Biochemist: A phenylalanine on a strand of the target, a DUF2249 domain-containing protein from Actinomycetes, faces this antibody Fv.

The target sequence is: MSEPVEILRSAPADAVGTAPSGGSCGCGEHADEIPVLDVRGIPHAVRHGAVFGAFDQVRPGASLVIIAPHAPMPLLAQLSKRAPIETEFLTEGPLEWRVLITRLAA

The starting antibody is: VH: EVQLVQSGAEVKKPGASVKVSCKASGYTSKHGNMHWVRQAPGQGLEWIGYINLGTGEATYRRKFQGRVTMTADTSTSTVYMELSSLRSEDTAVYYCARLTATPTMQLKSYWGQGTLVTVSS VL: DVQVTQSPSSLSASVGDRVTITCRSSQSLDDEDGVSYLSWYLHKPGKAPQLLIYEASSRASGVPDRFSGSGSGTDFTLTISSLQPEDFATYYCQQAYTDPRTFGQGTKVEIK

A model of the two together, with the target as the first chain:
């Protein structure tokens, strides 16, 4: 039975540069602005393809969050060859590595 | 350039506490972990724990549980490690450290200059 | 806790020598993708440690080509292909697979 693949609707508020407290103004509770892809539930054989597919939908200037079981440096290197990116580790494990990936504008 | 600057050397008596600071300058993320590592004279490196800068949550090696507290002050870009109930074997150089990804998607480590804590009677 | 053990504890070498240091982990450091979460650090007295290798074989930014890492599972190797004067230091492996992060006991590389 395959695990569901989910692009989450939101990133943590602190992932987009807001204050870490829960008091940040998320007023109006907008639809999720940054897609989140948790690859820990994606079968190993298709994981890179799923990430590449999601990344290809990210327009220049926009971002994607990946949740991985370890620092995904090989995957990040492959993404950087597809387009210029910046990355930021939102959490650094041991079981959950959240990486903010921003596709740079040309 | 990212730089981590630690507070100066400390001399303490057994049973006292010490609080070491680590201030980041240059561009740094408000997220990710700041690690603390020490080296006692003639010994190897020893990981103490880390604090997540985004959540404020810390994880400590069991040996230090109950004696160490890590906190972060985001307004000053400073992380603190406090070690209490000092013993002579706590004499060591204490380092703060973090890892970042470079634009070429390689890791790079940034380390403070180290803070010598001497515990003697 | 995951233990990592280095061999040798020390060695003497001359400039230009090939140096090999091994690290063994008490459990596998591999994830589902086959990535091994073993790091190597260099440490000189009076200076901060420096990351050399991460994920068993990837060089950290700014690390010269003479440093290479290999291995998977529980067995890992750091190789310095042609030792330089600045390479006389103590080398540590560290598992970064799980908490607590743990270092090997170190390998001192001395000039001789």
């Amino acid at each position: 039975m395959s695990e569901p693949v989910e692009i989450l609707r939101s990133a943590p508020a602190d992932a987009v540069g807001t204050a870490p407290s829960g008091g940040s103004c998320g007023c109006g509770e907008h639809a999720d602005e940054i897609p989140v892809l948790d690859v820990r539930g994606i079968p190993h054989a298709v994981r890179h393809g799923a990430v590449f597919g999601a990344f290809d939908q990210v327009r220049p200037g926009a971002s994607l969050v990946i949740i991985a079981p370890h620092a995904p440096m090989p995957l990040l290197a492959q993404l950087s060859k597809r387009a210029p990116i910046e990355t930021e580790f939102l959490t650094e494990g041991p079981l959950e590595w959240r990486v903010l990936i921003t596709r740079l504008a040309a | 350039e990212v730089q981590l600057v630690q507070s100066g050397a400390e001399v303490k008596k057994p049973g006292a506490s010490v609080k070491v600071s680590c201030k980041a300058s240059g561009y740094t993320s408000k997220h990710g972990n700041m690690h603390w590592v020490r080296q006692a004279p003639g010994q190897g490196l020893e990981w103490i724990g880390y604090i997540n800068l985004g959540t404020g949550e810390a994880t400590y090696r069991r040996k230090f549980q109950g004696r160490v507290t890590m906190t972060a002050d985001t307004s000053t870009s400073t992380v603190y490690m406090e070690l209490s109930s000092l013993r002579s074997e706590d004499t060591a150089v204490y380092y703060c450290a973090r890892l970042t990804a470079t634009p070429t998607m390689q890791l790079k480590s940034y380390w403070g200059q180290g803070t010598l804590v001497t515990v003697s009677s | 806790d995951v233990q990592v053990t280095q061999s040798p504890s020390s060695l003497s070498a001359s400039v230009g020598d090939r140096v090999t240091i091994t690290c063994r982990s008490s459990q596998s450091l591999d994830d589902e993708d086959g990535v091994s979460y073993l790091s190597w650090y260099l440490h000189k007295p009076g200076k901060a440690p420096q990351l050399l290798i991460y994920e068993a074989s990837s060089r950290a930014s700014g690390v010269p080509d003479r440093f290479s890492g290999s291995g998977s599972g529980t067995d890992f190797t750091l190789t310095i292909s042609s030792l330089q004067p600045e390479d006389f230091a103590t080398y540590y492996c560290q598992q970064a697979y799980t908490d607590p992060r743990t270092f090997g006991q170190g390998t001192k590389v001395e000039i001789k």

How do they meet?

Structural biologist: That residue, target Phe89, meets the heavy chain, while the light chain covers loops around target His70 and Pro94. Every structure and binding effect here is predicted by computation, and none is measured. Antibody residues are labelled heavy or light and numbered sequentially along each chain.

Biochemist: What does heavy p.Asn52Asp do?

Structural biologist: This CDR-H2 asparagine just grazes target Leu90 and Thr91. The variant is predicted to bind more weakly than the start. Its pose is uncertain, but the neutral amide may suit this spot better than a charge.

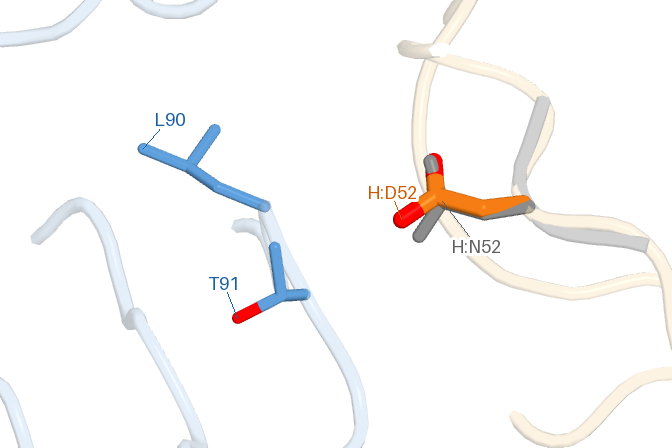
Heavy p.Asn52Asp is overlaid on the earlier pose near target Leu90 and Thr91, with the old side chain gray, the new orange and target residues blue. Throughout, dashed lines are the polar contacts of just the one model drawn; only those that persist from model to model count as bonds in the text.

Biochemist: And heavy p.Gly32Asn?

Structural biologist: The glycine, in CDR-H1, makes a backbone-to-backbone hydrogen bond with target Phe89. Computed binding goes down. No reliable pose emerges, though a side chain could hinder the backbones' close approach.

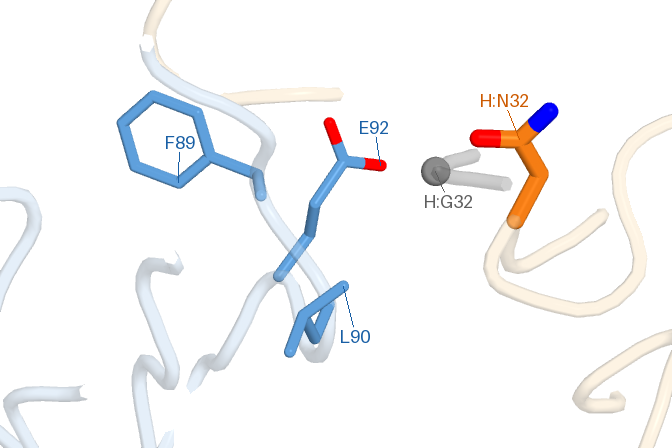
Heavy p.Gly32Asn is shown with target Phe89, Leu90 and Glu92.

Biochemist: What about heavy p.Met105Glu, in CDR-H3?

Structural biologist: The methionine nestles between target helix residues Leu76 and Ala77 and strand residues Ile85 and Thr87. With glutamate, the antibody is predicted to bind more weakly. Its contacts are unresolved, but burying a charge in this largely hydrophobic patch is probably costly.

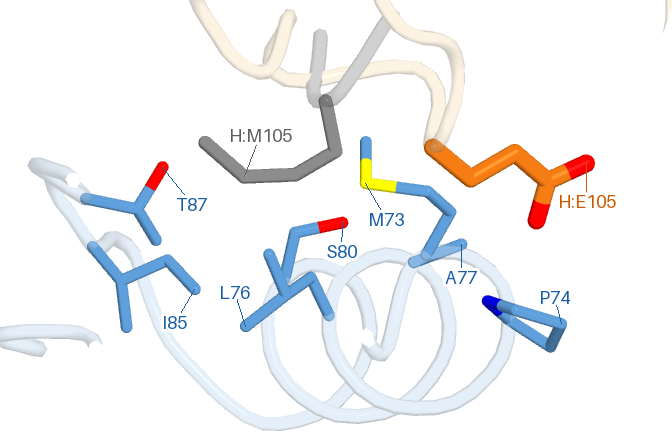
Heavy p.Met105Glu appears among target Leu76, Ala77, Ile85 and Thr87.

Biochemist: How does heavy p.Leu107Tyr fare?

Structural biologist: This CDR-H3 leucine rests against target Met73 and Phe89. Computed binding falls. The variant cannot be placed confidently; perhaps the bulkier ring crowds the space.

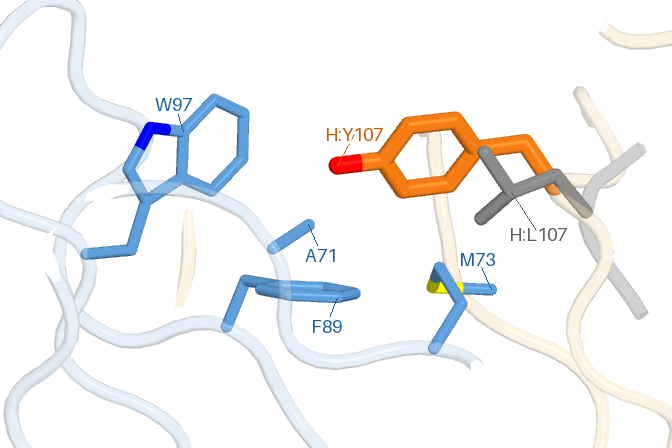
Heavy p.Leu107Tyr is drawn with target Ala71, Met73, Phe89 and Trp97.

Biochemist: And heavy p.Asn52Leu?

Structural biologist: This again replaces the asparagine beside target Leu90 and Thr91. Computed binding goes down, with no dependable pose. Since charged and hydrophobic replacements both lose, the amide's hydrogen bonding may matter.

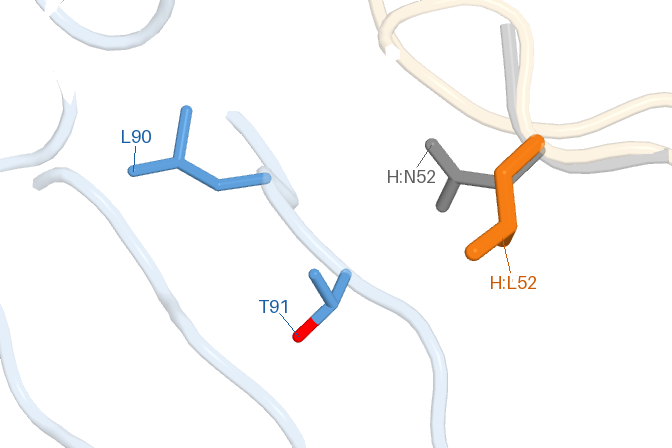
Heavy p.Asn52Leu is overlaid on the earlier pose beside target Leu90 and Thr91.

Biochemist: What happens with heavy p.Asn33Ser?

Structural biologist: This CDR-H1 asparagine lies against target Glu92 and hydrogen-bonds to it through its own backbone. The variant is predicted to bind more weakly. Its geometry is uncertain, but serine may be too short to preserve the packing.

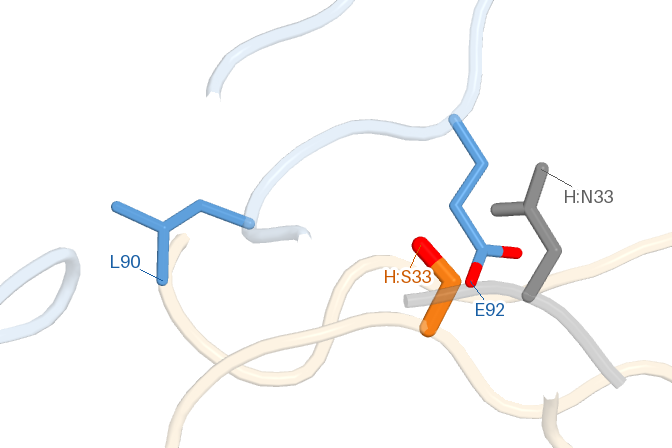
Heavy p.Asn33Ser is shown near target Leu90 and Glu92.

Biochemist: And heavy p.Ala101Pro?

Structural biologist: The alanine, in CDR-H3, touches target Phe89. Computed binding goes up, making this the best design so far. Proline contacts target Thr87 as well as Phe89, and its ring may fill space while stiffening the loop. Heavy Met105 now reaches target Ser80, and light Asp33 and Val35 meet target His70, although light Asp33 loses its hydrogen bond to target His44.

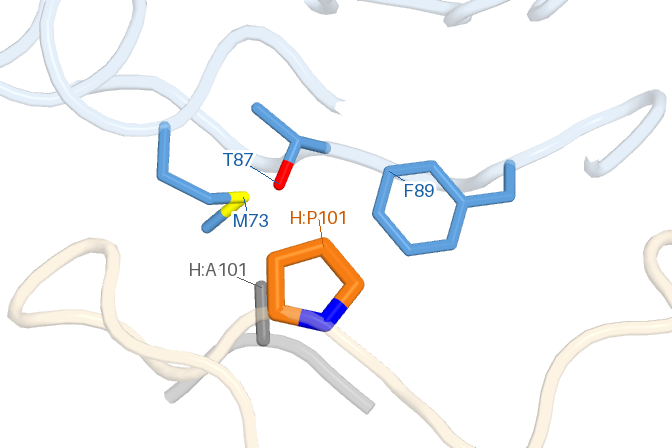
Heavy p.Ala101Pro appears with target Met73, Thr87 and Phe89.

Biochemist: On that background, what does heavy p.Asn33Val do?

Structural biologist: It replaces the asparagine that meets target Glu92. Computed binding drops sharply, and the pose is unresolved. With serine also losing, asparagine's particular shape and polarity seem to suit this position.

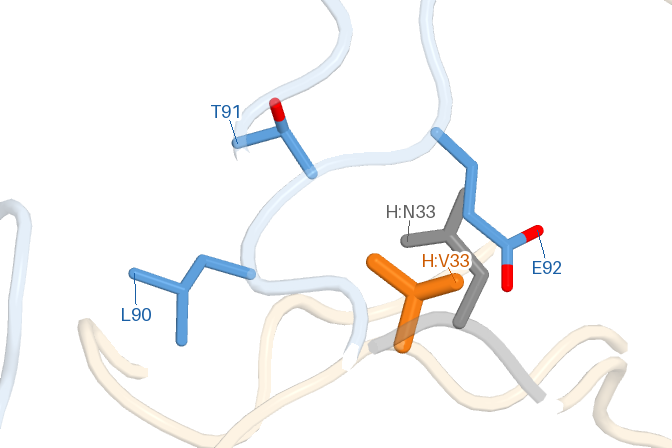
Heavy p.Asn33Val is drawn beside target Leu90, Thr91 and Glu92.

Biochemist: What about light p.Tyr37Gln?

Structural biologist: This CDR-L1 tyrosine leans on target His70 and hydrogen-bonds to the backbone of target Pro69. The variant is predicted to bind far more tightly and becomes the best design so far. Glutamine only brushes target His70 and Trp97. Light Glu32 gains contact with target Pro69, while heavy Ser29 stops packing against target Glu88. These contacts don't explain so large a gain, though removing the ring might let neighbouring residues settle.

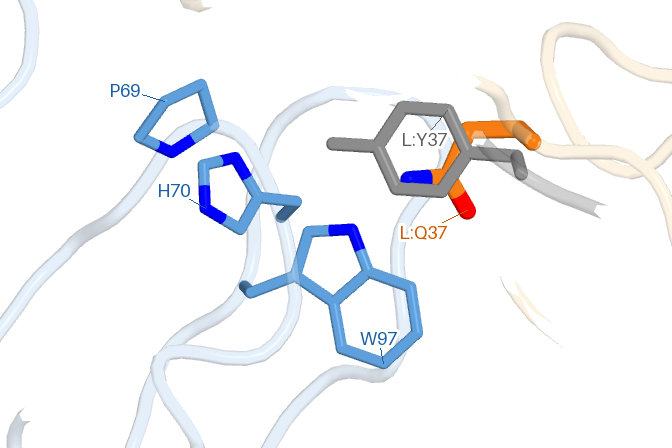
Light p.Tyr37Gln is shown with target Pro69, His70 and Trp97.

Biochemist: With both replacements carried forward, how does heavy p.Thr102Met fare?

Structural biologist: This CDR-H3 threonine sits against target Phe89. Computed binding goes down steeply. Methionine keeps that contact, light Asp33 gains a hydrogen bond to target His70, and light Tyr97 loses contact with target Leu95. The longer side chain may disturb the fit.

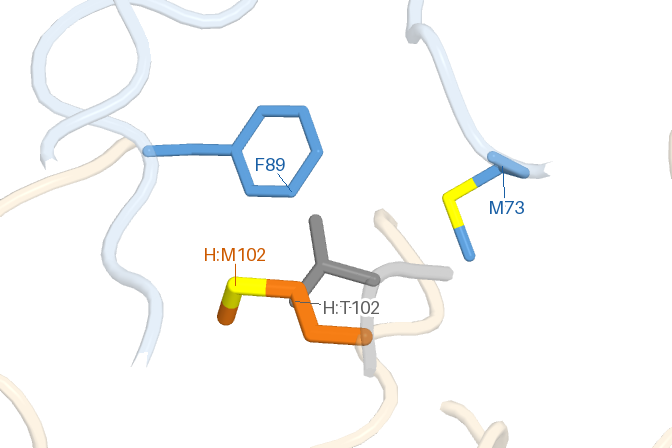
Heavy p.Thr102Met appears beside target Met73 and Phe89.

Biochemist: And heavy p.Thr102Ala?

Structural biologist: Starting from the same threonine on target Phe89, this variant is predicted to bind more weakly. Alanine still touches the ring, and heavy Thr100 joins it, so contacts alone don't explain the loss. With larger and smaller residues both losing, threonine's branching or hydroxyl may support the loop.

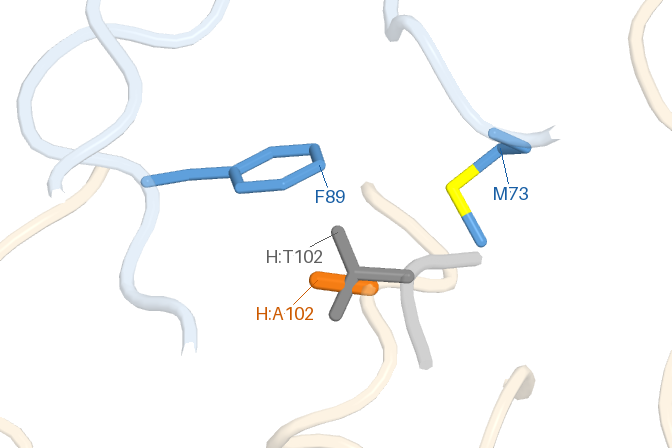
Heavy p.Thr102Ala is drawn with target Met73 and Phe89.

Biochemist: What does heavy p.Pro103Gly do?

Structural biologist: This CDR-H3 proline contacts target Met73. Computed binding is essentially unchanged, so proline stays. Glycine makes no consistent contact, suggesting that the original one contributes little.

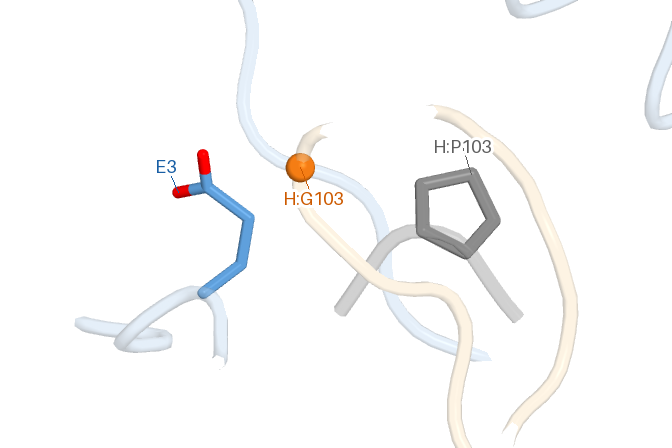
Heavy p.Pro103Gly is shown with target Glu3, the old antibody overlaid on the new pose.

Biochemist: And its neighbour, heavy p.Thr104Phe?

Structural biologist: The threonine hydrogen-bonds to the backbone of target Thr87. The variant is predicted to bind far more weakly. Phenylalanine merely skims target Glu86, Thr87 and Glu88, while light Asp33 gains a hydrogen bond to target His70. Losing the hydroxyl probably removes an anchor on the strand.

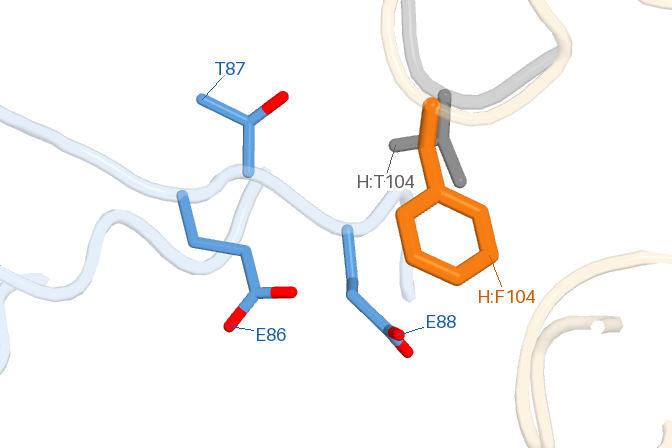
Heavy p.Thr104Phe appears along target Glu86, Thr87 and Glu88.

Biochemist: What about heavy p.Gln106Lys?

Structural biologist: This CDR-H3 glutamine has no persistent target contact. Computed binding goes up, and lysine joins the best design so far. It only grazes target Met73, but heavy Pro101 now packs against that methionine, so the benefit may be indirect.

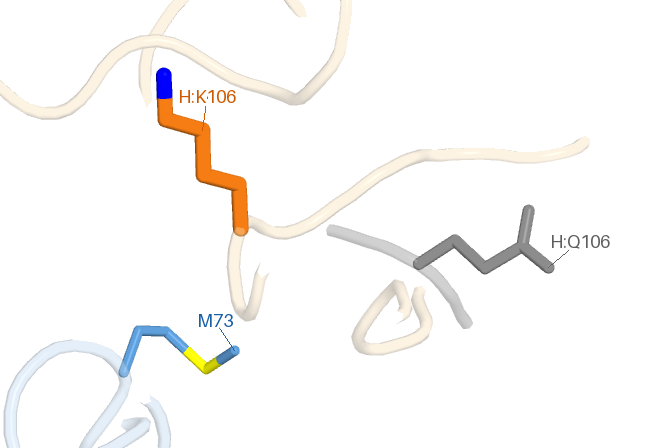
Heavy p.Gln106Lys is shown near target Met73, the old antibody overlaid on the new pose.

Biochemist: How does heavy p.His31Tyr fare?

Structural biologist: This CDR-H1 histidine lies against target Glu88 and Leu90, hydrogen-bonding to the glutamate. Computed binding stays about level, so histidine remains. Tyrosine keeps the packing and adds target Val16, but the hydrogen bond disappears, as does the contact between heavy Pro101 and target Met73. Gains and losses may cancel.

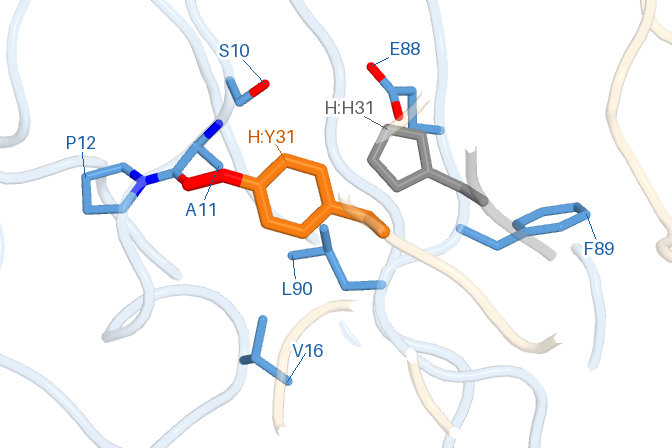
Heavy p.His31Tyr is drawn with target residues including Val16, Glu88 and Leu90.

Biochemist: Which design is best overall?

Structural biologist: The one combining heavy p.Ala101Pro, light p.Tyr37Gln and heavy p.Gln106Lys. It is predicted to bind far more tightly than the start, with a confidently modelled interface.

Its sequence is: VH: EVQLVQSGAEVKKPGASVKVSCKASGYTSKHGNMHWVRQAPGQGLEWIGYINLGTGEATYRRKFQGRVTMTADTSTSTVYMELSSLRSEDTAVYYCARLTPTPTMKLKSYWGQGTLVTVSS VL: DVQVTQSPSSLSASVGDRVTITCRSSQSLDDEDGVSQLSWYLHKPGKAPQLLIYEASSRASGVPDRFSGSGSGTDFTLTISSLQPEDFATYYCQQAYTDPRTFGQGTKVEIK

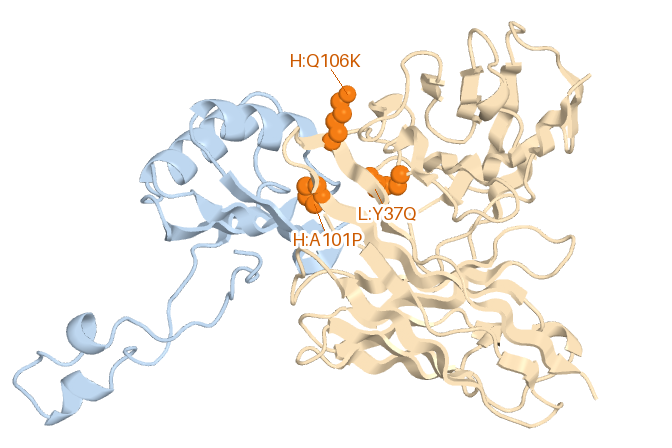
The whole complex shows the target in pale blue, the antibody in pale orange and the replaced side chains as orange spheres.

Biochemist: So what does this target want from a binder?

Structural biologist: The predictions favor hydrophobic packing from CDR-H3: heavy Pro101 and Leu107 against target Met73 and Phe89, and heavy Met105 between helix and strand. They also favor hydrogen bonds along the target strand, from heavy Thr104 to Thr87, heavy Gly32 to Phe89, heavy Asn52 to Leu90 and heavy Asn33 to Glu92. Threonine is preferred at heavy 102 and lysine at heavy 106.

Near target His70, they favor glutamine over tyrosine at light 37. The model also pairs light Asp33 with target Arg47 in a salt bridge, though no variant tests it. Heavy 31 tolerates tyrosine, and heavy 103 glycine. The predictions argue against a negative charge at heavy 105, aromatic bulk at heavy 104 or 107, and replacing the glycine and asparagines that line the strand.